Q: What chemical problem does this site pose for a binder?

A: The target, a MoaD/ThiS family protein from the Terrabacteria group, presents hydrophobic strands and a helix tryptophan, bordered by loops with charged side chains and exposed backbone. A binder must cover the greasy part while satisfying its polar rim. Every structure and outcome here is computed, and none is measured.

Q: The target sequence is: MQIEVSIPSMLRDCTKGKVKFPLEAQMLDEAISQIIIDYPLLRVHLYTESGELRKHVLIFYNDESIAWLERLDIPLQAGDRIMVFQAVSGG

The starting design, a helical minibinder of 83 residues, is: SRSRARLKAILRALSAKLDEMRERAKRGGDSEELAREVDGLRRELERELREQGVDVERNRDEIDDFKDLLRMVRRQFAKRAAQ

Folding the sequences together gives this model.
Amino acid sequence: MQIEVSIPSMLRDCTKGKVKFPLEAQMLDEAISQIIIDYPLLRVHLYTESGELRKHVLIFYNDESIAWLERLDIPLQAGDRIMVFQAVSGG
Amino acid sequence: SRSRARLKAILRALSAKLDEMRERAKRGGDSEELAREVDGLRRELERELREQGVDVERNRDEIDDFKDLLRMVRRQFAKRAAQ
């Protein structure tokens, strides 16, 4: 399934200047992993060294934060969106 | 830059408030009330940017990213309130 990914404008240098881009994936968890595979510079901004999503980073699957989903092995549908946001952290 | 430092202080304070709202939502808080509180954060942002003289054009990416975050969280709360 082709979906649209968006990342914060502040991180555009990590994605070769693109804040929105298409991604091919079948499952939501695969799509999230593929974003980092395609753009490895994002990893340090989104995840801790232990592999946990940073507290100030939010990822939405359509209208729902993935932190509120019971599982991430969800089949994607054409036109689905994954949106990455970050709040300002005090450190 | 002083403008950038003022912006980051504003956003840090608003982010802390947003985090508290999201925690209340996880614990079953009133989603309609929480959506209205996010609207209040958007208004507070606009007021603080104006009052502290933040250079909006120079900082547009960071400001717009934060506004987009508020919009998505507000939408999430509003959707849950309608259910």

What happens with lysine in place of the binder's Arg22, glutamate in place of Asp65 and glutamine in place of Met72?

A: Computed binding goes down sharply, so the start remains the working design. In helix 1, Lys22 only grazes the target's Leu58, where arginine packs. In helix 3, Asp65 hydrogen-bonds to the backbone of the target's Ser9 and Met10, whereas the longer glutamate misses the Met10 bond. Gln72 keeps methionine's neighbors, the target's Phe60, Met83 and Phe85, but brings a polar amide among them. Any of these could contribute.

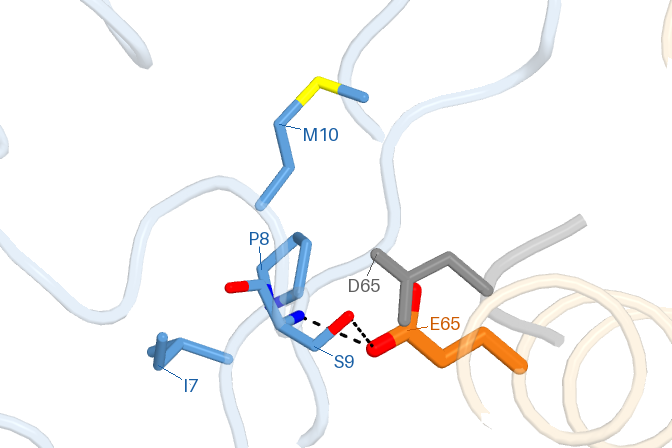
Glutamate in place of Asp65 beside the target's Pro8, Ser9 and Met10, with the old side chain gray, the new orange and the target blue. These views use one predicted model apiece and draw its polar contacts as dashes; some don't hold up in repeat predictions, and the text doesn't count them.

Q: What about phenylalanine in place of Lys26, glutamine in place of Glu62 and methionine in place of Gln76?

A: This mutant is predicted to bind better and becomes the working design. Met76 gives up glutamine's hydrogen bond to the target's Glu64, still packs against its Phe60 and Trp68, and adds its Ser65. Gln62 stays on the target's Met10, while Phe26 meets the target's Trp68 more lightly than lysine does. No single replacement can take the credit.

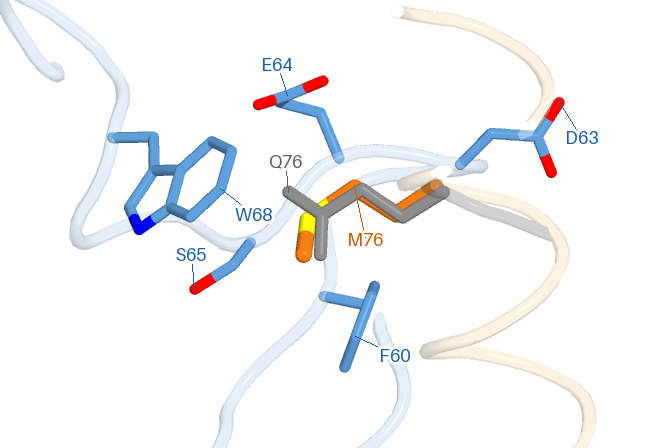
Methionine in place of Gln76, with the target's Phe60, Glu64, Ser65 and Trp68.

Q: And methionine in place of Asp61, lysine in place of Leu69 and glycine in place of Arg80?

A: The calculation strongly disfavors them and finds no reliable pose. In the working design, Asp61 forms a salt bridge with the target's Arg12, Leu69 packs against its Leu58, Phe85 and Ala87, and Arg80 lies on its Trp68. Losing a charge pair and burying a lysine are both plausible costs.

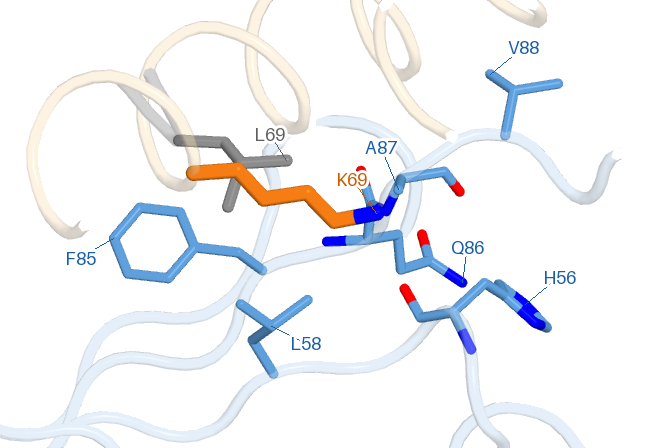
Lysine in place of Leu69, overlaid on the earlier pose near the target's Leu58, Phe85 and Ala87.

Q: How does the mutant with asparagine in place of Lys8, serine in place of Asp61 and phenylalanine in place of Asp65 fare?

A: It is far inferior by the score, with no dependable placement. Lys8 only brushes the target's Val88, so the aspartates are likelier causes. Serine lacks the charge to pair with the target's Arg12, and phenylalanine cannot hydrogen-bond to its Ser9 and Met10.

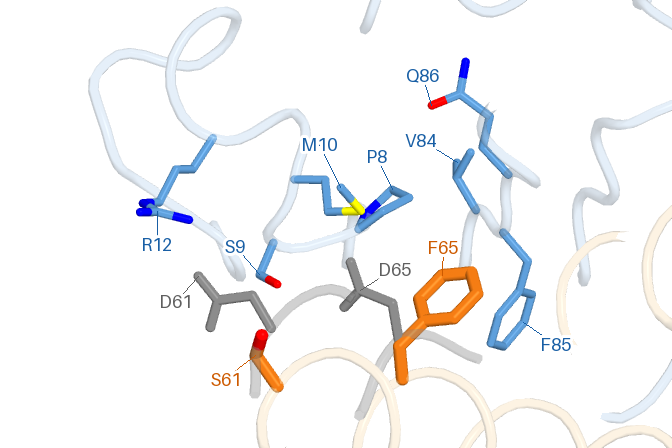
Phenylalanine in place of Asp65 and serine in place of Asp61, near the target's Ser9, Met10 and Arg12.

Q: What about asparagine in place of Arg22, glycine in place of Ala25 and glutamate in place of Asp68?

A: These are expected to reduce affinity greatly, and the binding geometry becomes uncertain. The original residues rest on the target's Leu58, Trp68 and Phe85, respectively. Two of those side chains shrink and one lengthens, and their effects cannot be separated here.

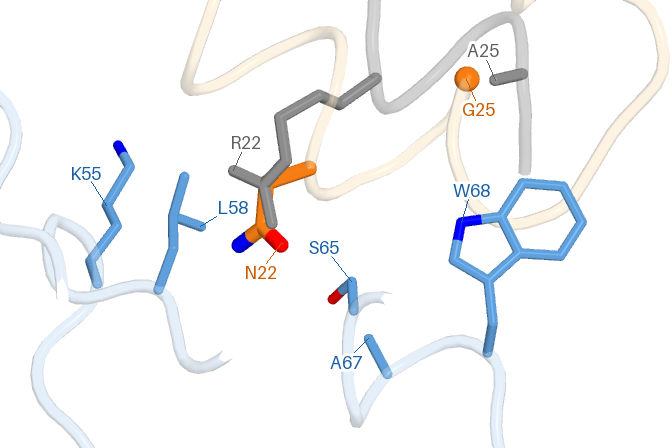
Asparagine in place of Arg22 and glycine in place of Ala25, near the target's Leu58 and Trp68.

Q: And glycine in place of Ala25 alone?

A: Computed binding again goes far down, without a trustworthy pose. The alanine's methyl group packs against the target's Trp68. Glycine removes it and makes the backbone more flexible, so both packing and the stability of helix 1 may suffer.

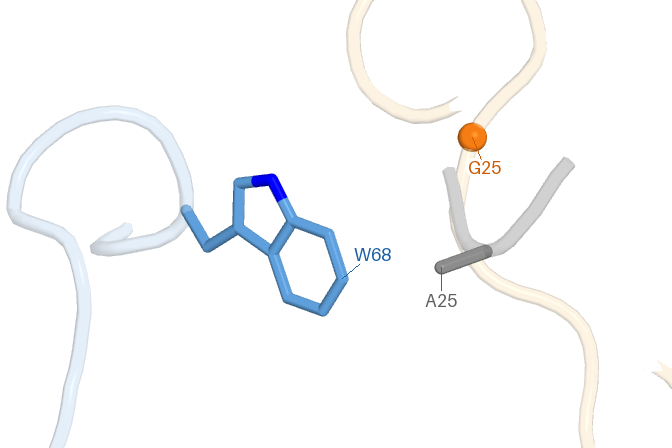
Glycine in place of Ala25, overlaid on the earlier pose beside the target's Trp68.

Q: What comes of threonine in place of Ser15, asparagine in place of Asp61 and phenylalanine in place of Met72?

A: The mutant is predicted to bind much worse and cannot be placed with confidence. In the working design, Ser15 in helix 1 hydrogen-bonds to the backbone of the target's Val88, and threonine's extra methyl might interfere. Asparagine removes the charge facing the target's Arg12, while a rigid ring at 72 might crowd its Phe60 and Phe85.

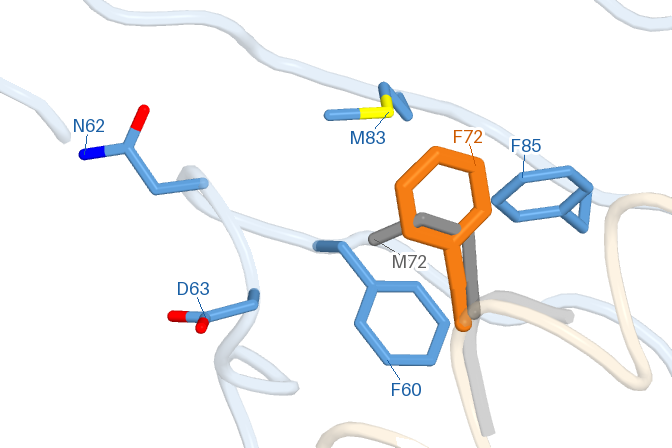
Phenylalanine in place of Met72, among the target's Phe60, Met83 and Phe85.

Q: What about alanine in place of Met72?

A: Alanine is favored by the calculation and joins the working design. It loses methionine's contact with the target's Met83 but still meets its Phe60 and Phe85. A small nonpolar side chain may let helix 3 settle against these rings with less strain.

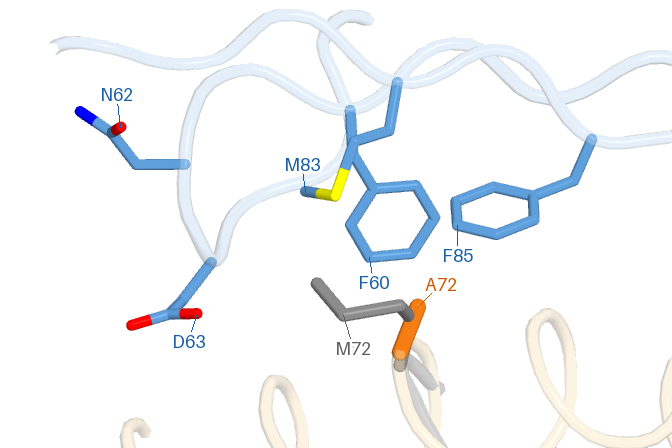
Alanine in place of Met72, facing the target's Phe60, Met83 and Phe85.

Q: And methionine in place of Lys8, lysine in place of the binder's Arg12 and alanine in place of Glu32?

A: Computed binding goes up, and all three are carried forward. Met8 packs against the target's Val88, which lysine only skims. Lys12 keeps arginine's contact with the target's Gly90 but drops its hydrogen bond to the target's Ser89 backbone. Position 32, in helix 2, has no lasting target contact either way. The added hydrophobic packing is a plausible reason, though it is not isolated.

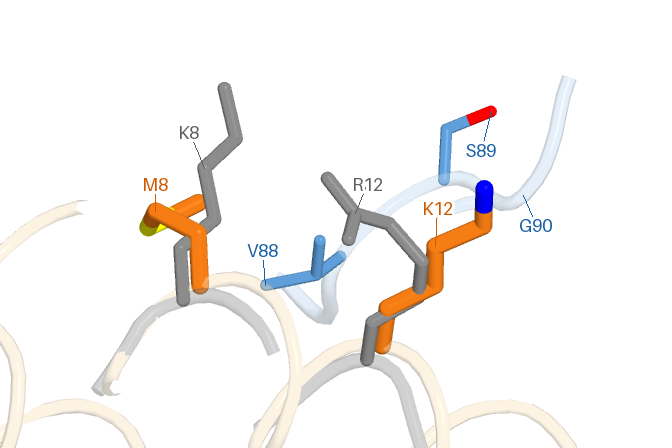
Lysine in place of Arg12 and methionine in place of Lys8, along the target's Val88, Ser89 and Gly90.

Q: How about valine in place of Asp61, isoleucine in place of Leu69 and glutamine in place of Arg80?

A: This mutant is markedly inferior by the score. Val61 still touches the target's Ser9 and Met10, but the salt bridge to its Arg12 is gone. Ile69 no longer reaches the target's Leu58. Gln80 loses arginine's salt bridge to the target's Glu64 and most of its contact with that chain's Trp68. The binder's Ser15 also lets go of the target's Val88, suggesting a wider disturbance.

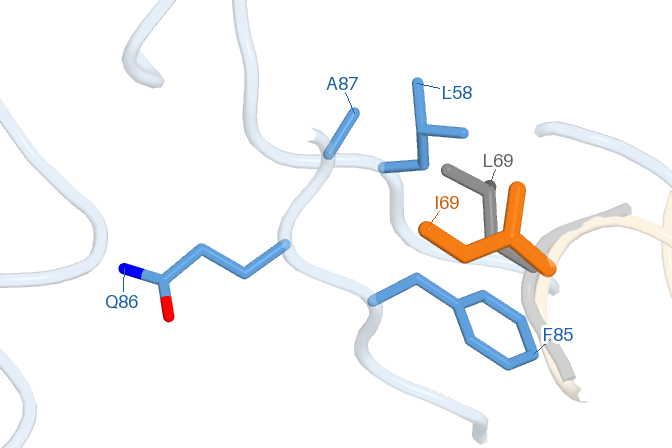
Isoleucine in place of Leu69, near the target's Leu58, Phe85 and Ala87.

Q: What about threonine in place of Val56, alanine in place of Asp68 and glutamate in place of Arg71?

A: Computed binding stays about level, and the working design stands. Positions 56 and 71 of helix 3 make no persistent target contact before or after, and Ala68 rests on the target's Phe85 as aspartate does. The binder's Phe26 and Arg75 lose packing on the target's Trp68 and Asp63, at no evident net cost.

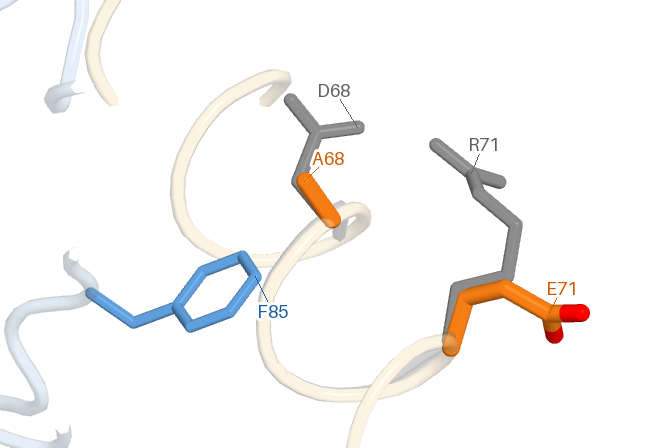
Alanine in place of Asp68 and glutamate in place of Arg71, with the target's Phe85.

Q: And glycine in place of Ala25 in the present working design?

A: It is strongly disfavored by the calculation here too. Position 25 leaves the target's Trp68, and the binder's Met21 meets that ring instead. The binder's Ser15 loses its hydrogen bond to the target's Val88, so the methyl probably helps position helix 1 as a whole.

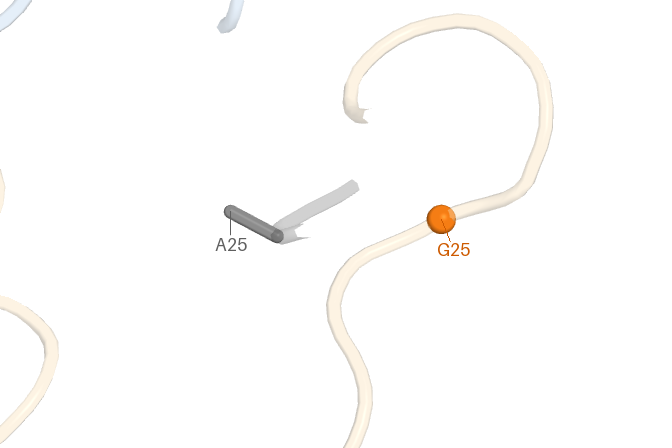
Glycine in place of Ala25, with the old binder overlaid on the new pose and no target residue close enough to draw.

Q: What happens with glutamate in place of Lys12, tryptophan in place of Asp65 and isoleucine in place of Met76?

A: A large drop in affinity is expected, and no convincing pose emerges. Glutamate reverses the charge beside the target's Gly90, and branched isoleucine may fit poorly between its Phe60 and Trp68. Tryptophan is bulky and cannot accept the hydrogen bonds that Asp65 takes from the target's Ser9 and Met10.

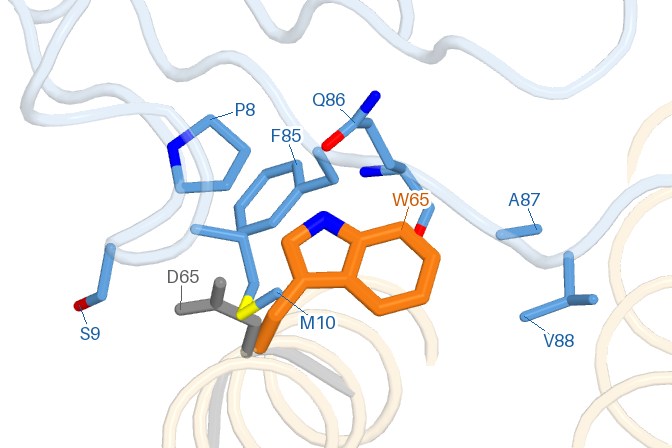
Tryptophan in place of Asp65, overlaid on the earlier pose near the target's Pro8, Ser9 and Met10.

Q: What about valine in place of Ala13?

A: The calculation has no real preference, so alanine stays. Neither residue keeps contact with the target from this spot in helix 1, which probably explains the tolerance.

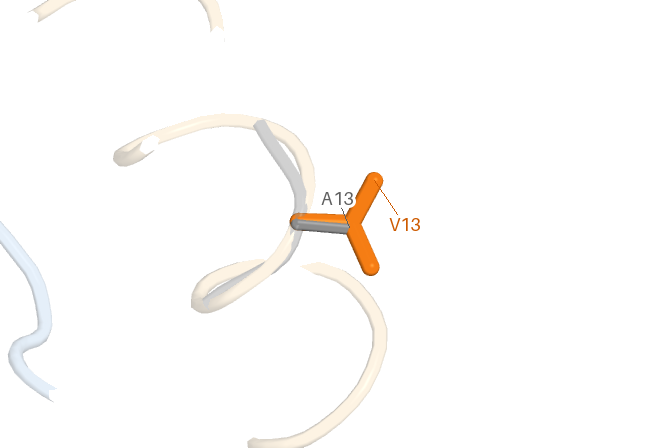
Valine in place of Ala13, with no target residue near enough to draw.

Q: And methionine in place of Leu11, serine in place of Lys12 and glutamate in place of Asp68?

A: This mutant is predicted to bind worse. Met11 preserves leucine's packing on the target's Val88, but Ser12 only skims the loop where lysine rests on the target's Gly90. Glu68 scarcely meets the target's Phe85, and the binder's Leu69 slips off the target's Leu58. Looser packing in several places may add up.

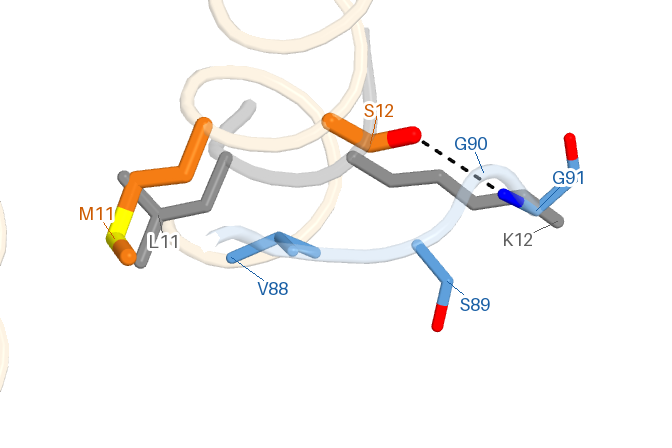
Serine in place of Lys12 and methionine in place of Leu11, beside the target's Val88, Ser89 and Gly90.

Q: What does alanine in place of Asp68 do alone?

A: Computed binding is essentially unchanged, and aspartate is kept. Both residues pack on the target's Phe85, suggesting that the carboxylate adds little.

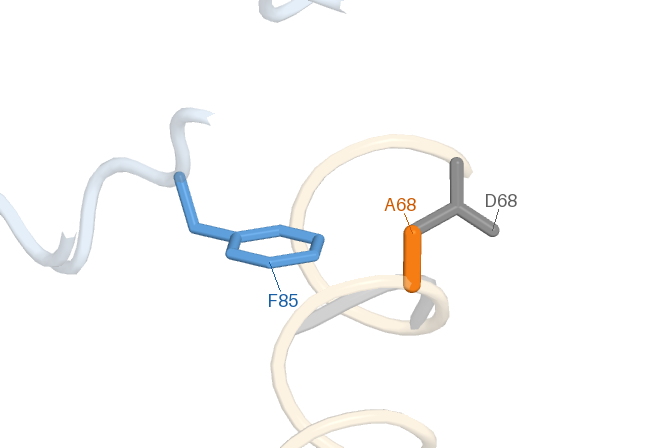
Alanine in place of Asp68, against the target's Phe85.

Q: How about leucine in place of Arg2, alanine in place of Asp68 and glutamine in place of Met76?

A: The mutant is about equal by the score and is not adopted. Position 2 stays clear of the target, and Ala68 still meets its Phe85. Gln76 gives up packing on the target's Ser65 and Trp68 but regains the hydrogen bond to its Glu64, perhaps an even trade.

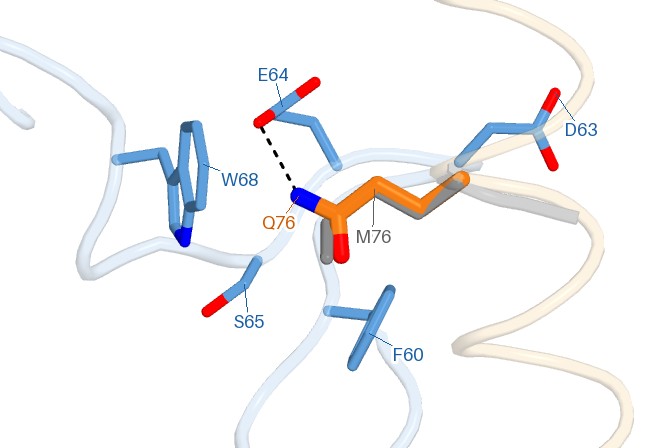
Glutamine in place of Met76, with the target's Phe60, Glu64, Ser65 and Trp68.

Q: And isoleucine in place of Ser15, glycine in place of Asp61 and methionine in place of Gln62?

A: Computed binding goes down steeply, leaving no credible pose. Isoleucine has no hydroxyl for the target's Val88 backbone, and glycine no charge for its Arg12. Whether methionine can match glutamine's packing on the target's Met10 remains unknown.

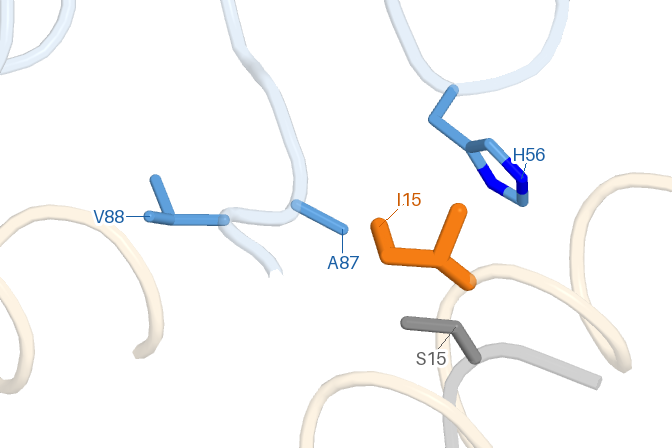
Isoleucine in place of Ser15, near the target's His56, Ala87 and Val88.

Q: Which design is best overall?

A: The working design carrying Met8, Lys12, Phe26, Ala32, Gln62, Ala72 and Met76 is predicted to bind far better than the start, with a confidently modelled interface.

Its sequence is: SRSRARLMAILKALSAKLDEMRERAFRGGDSAELAREVDGLRRELERELREQGVDVERNRDQIDDFKDLLRAVRRMFAKRAAQ

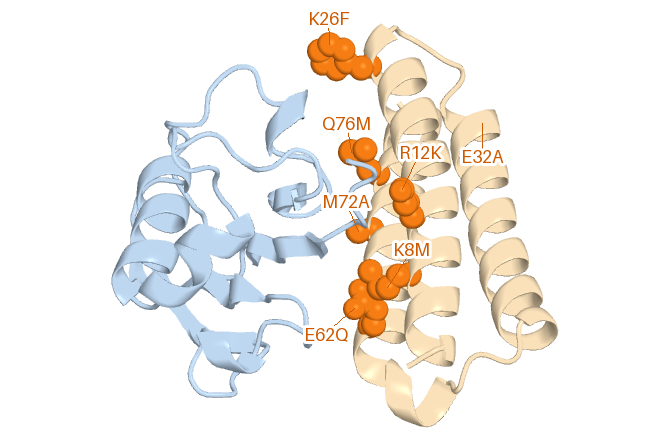
The final complex, with the target pale blue, the binder pale orange and side chains that differ from the start as orange spheres.

Q: What does this target want from a binder?

A: The predictions favor close nonpolar packing, with the clearest evidence for two alanines: Ala25 against the target's Trp68, and Ala72 against its Phe60 and Phe85. Leu69 covers the target's Leu58, Phe85 and Ala87, while Met8 and Leu11 cover its Val88. Long side chains at 12 and 22 reach its Gly90 and Leu58.

At the rim, they favor keeping Asp61 for the target's Arg12, Asp65 for its Ser9 and Met10 backbone, Ser15 for its Val88 backbone and Arg80 for its Glu64, although these are only ever replaced in combination. Position 68 accepts aspartate or alanine, and 76 appears to accept methionine or glutamine.

The calculation most clearly disfavors glycine at 25. It also disfavors mutants that remove the charge at 61, enlarge 15 or 65, or put lysine or isoleucine at 69.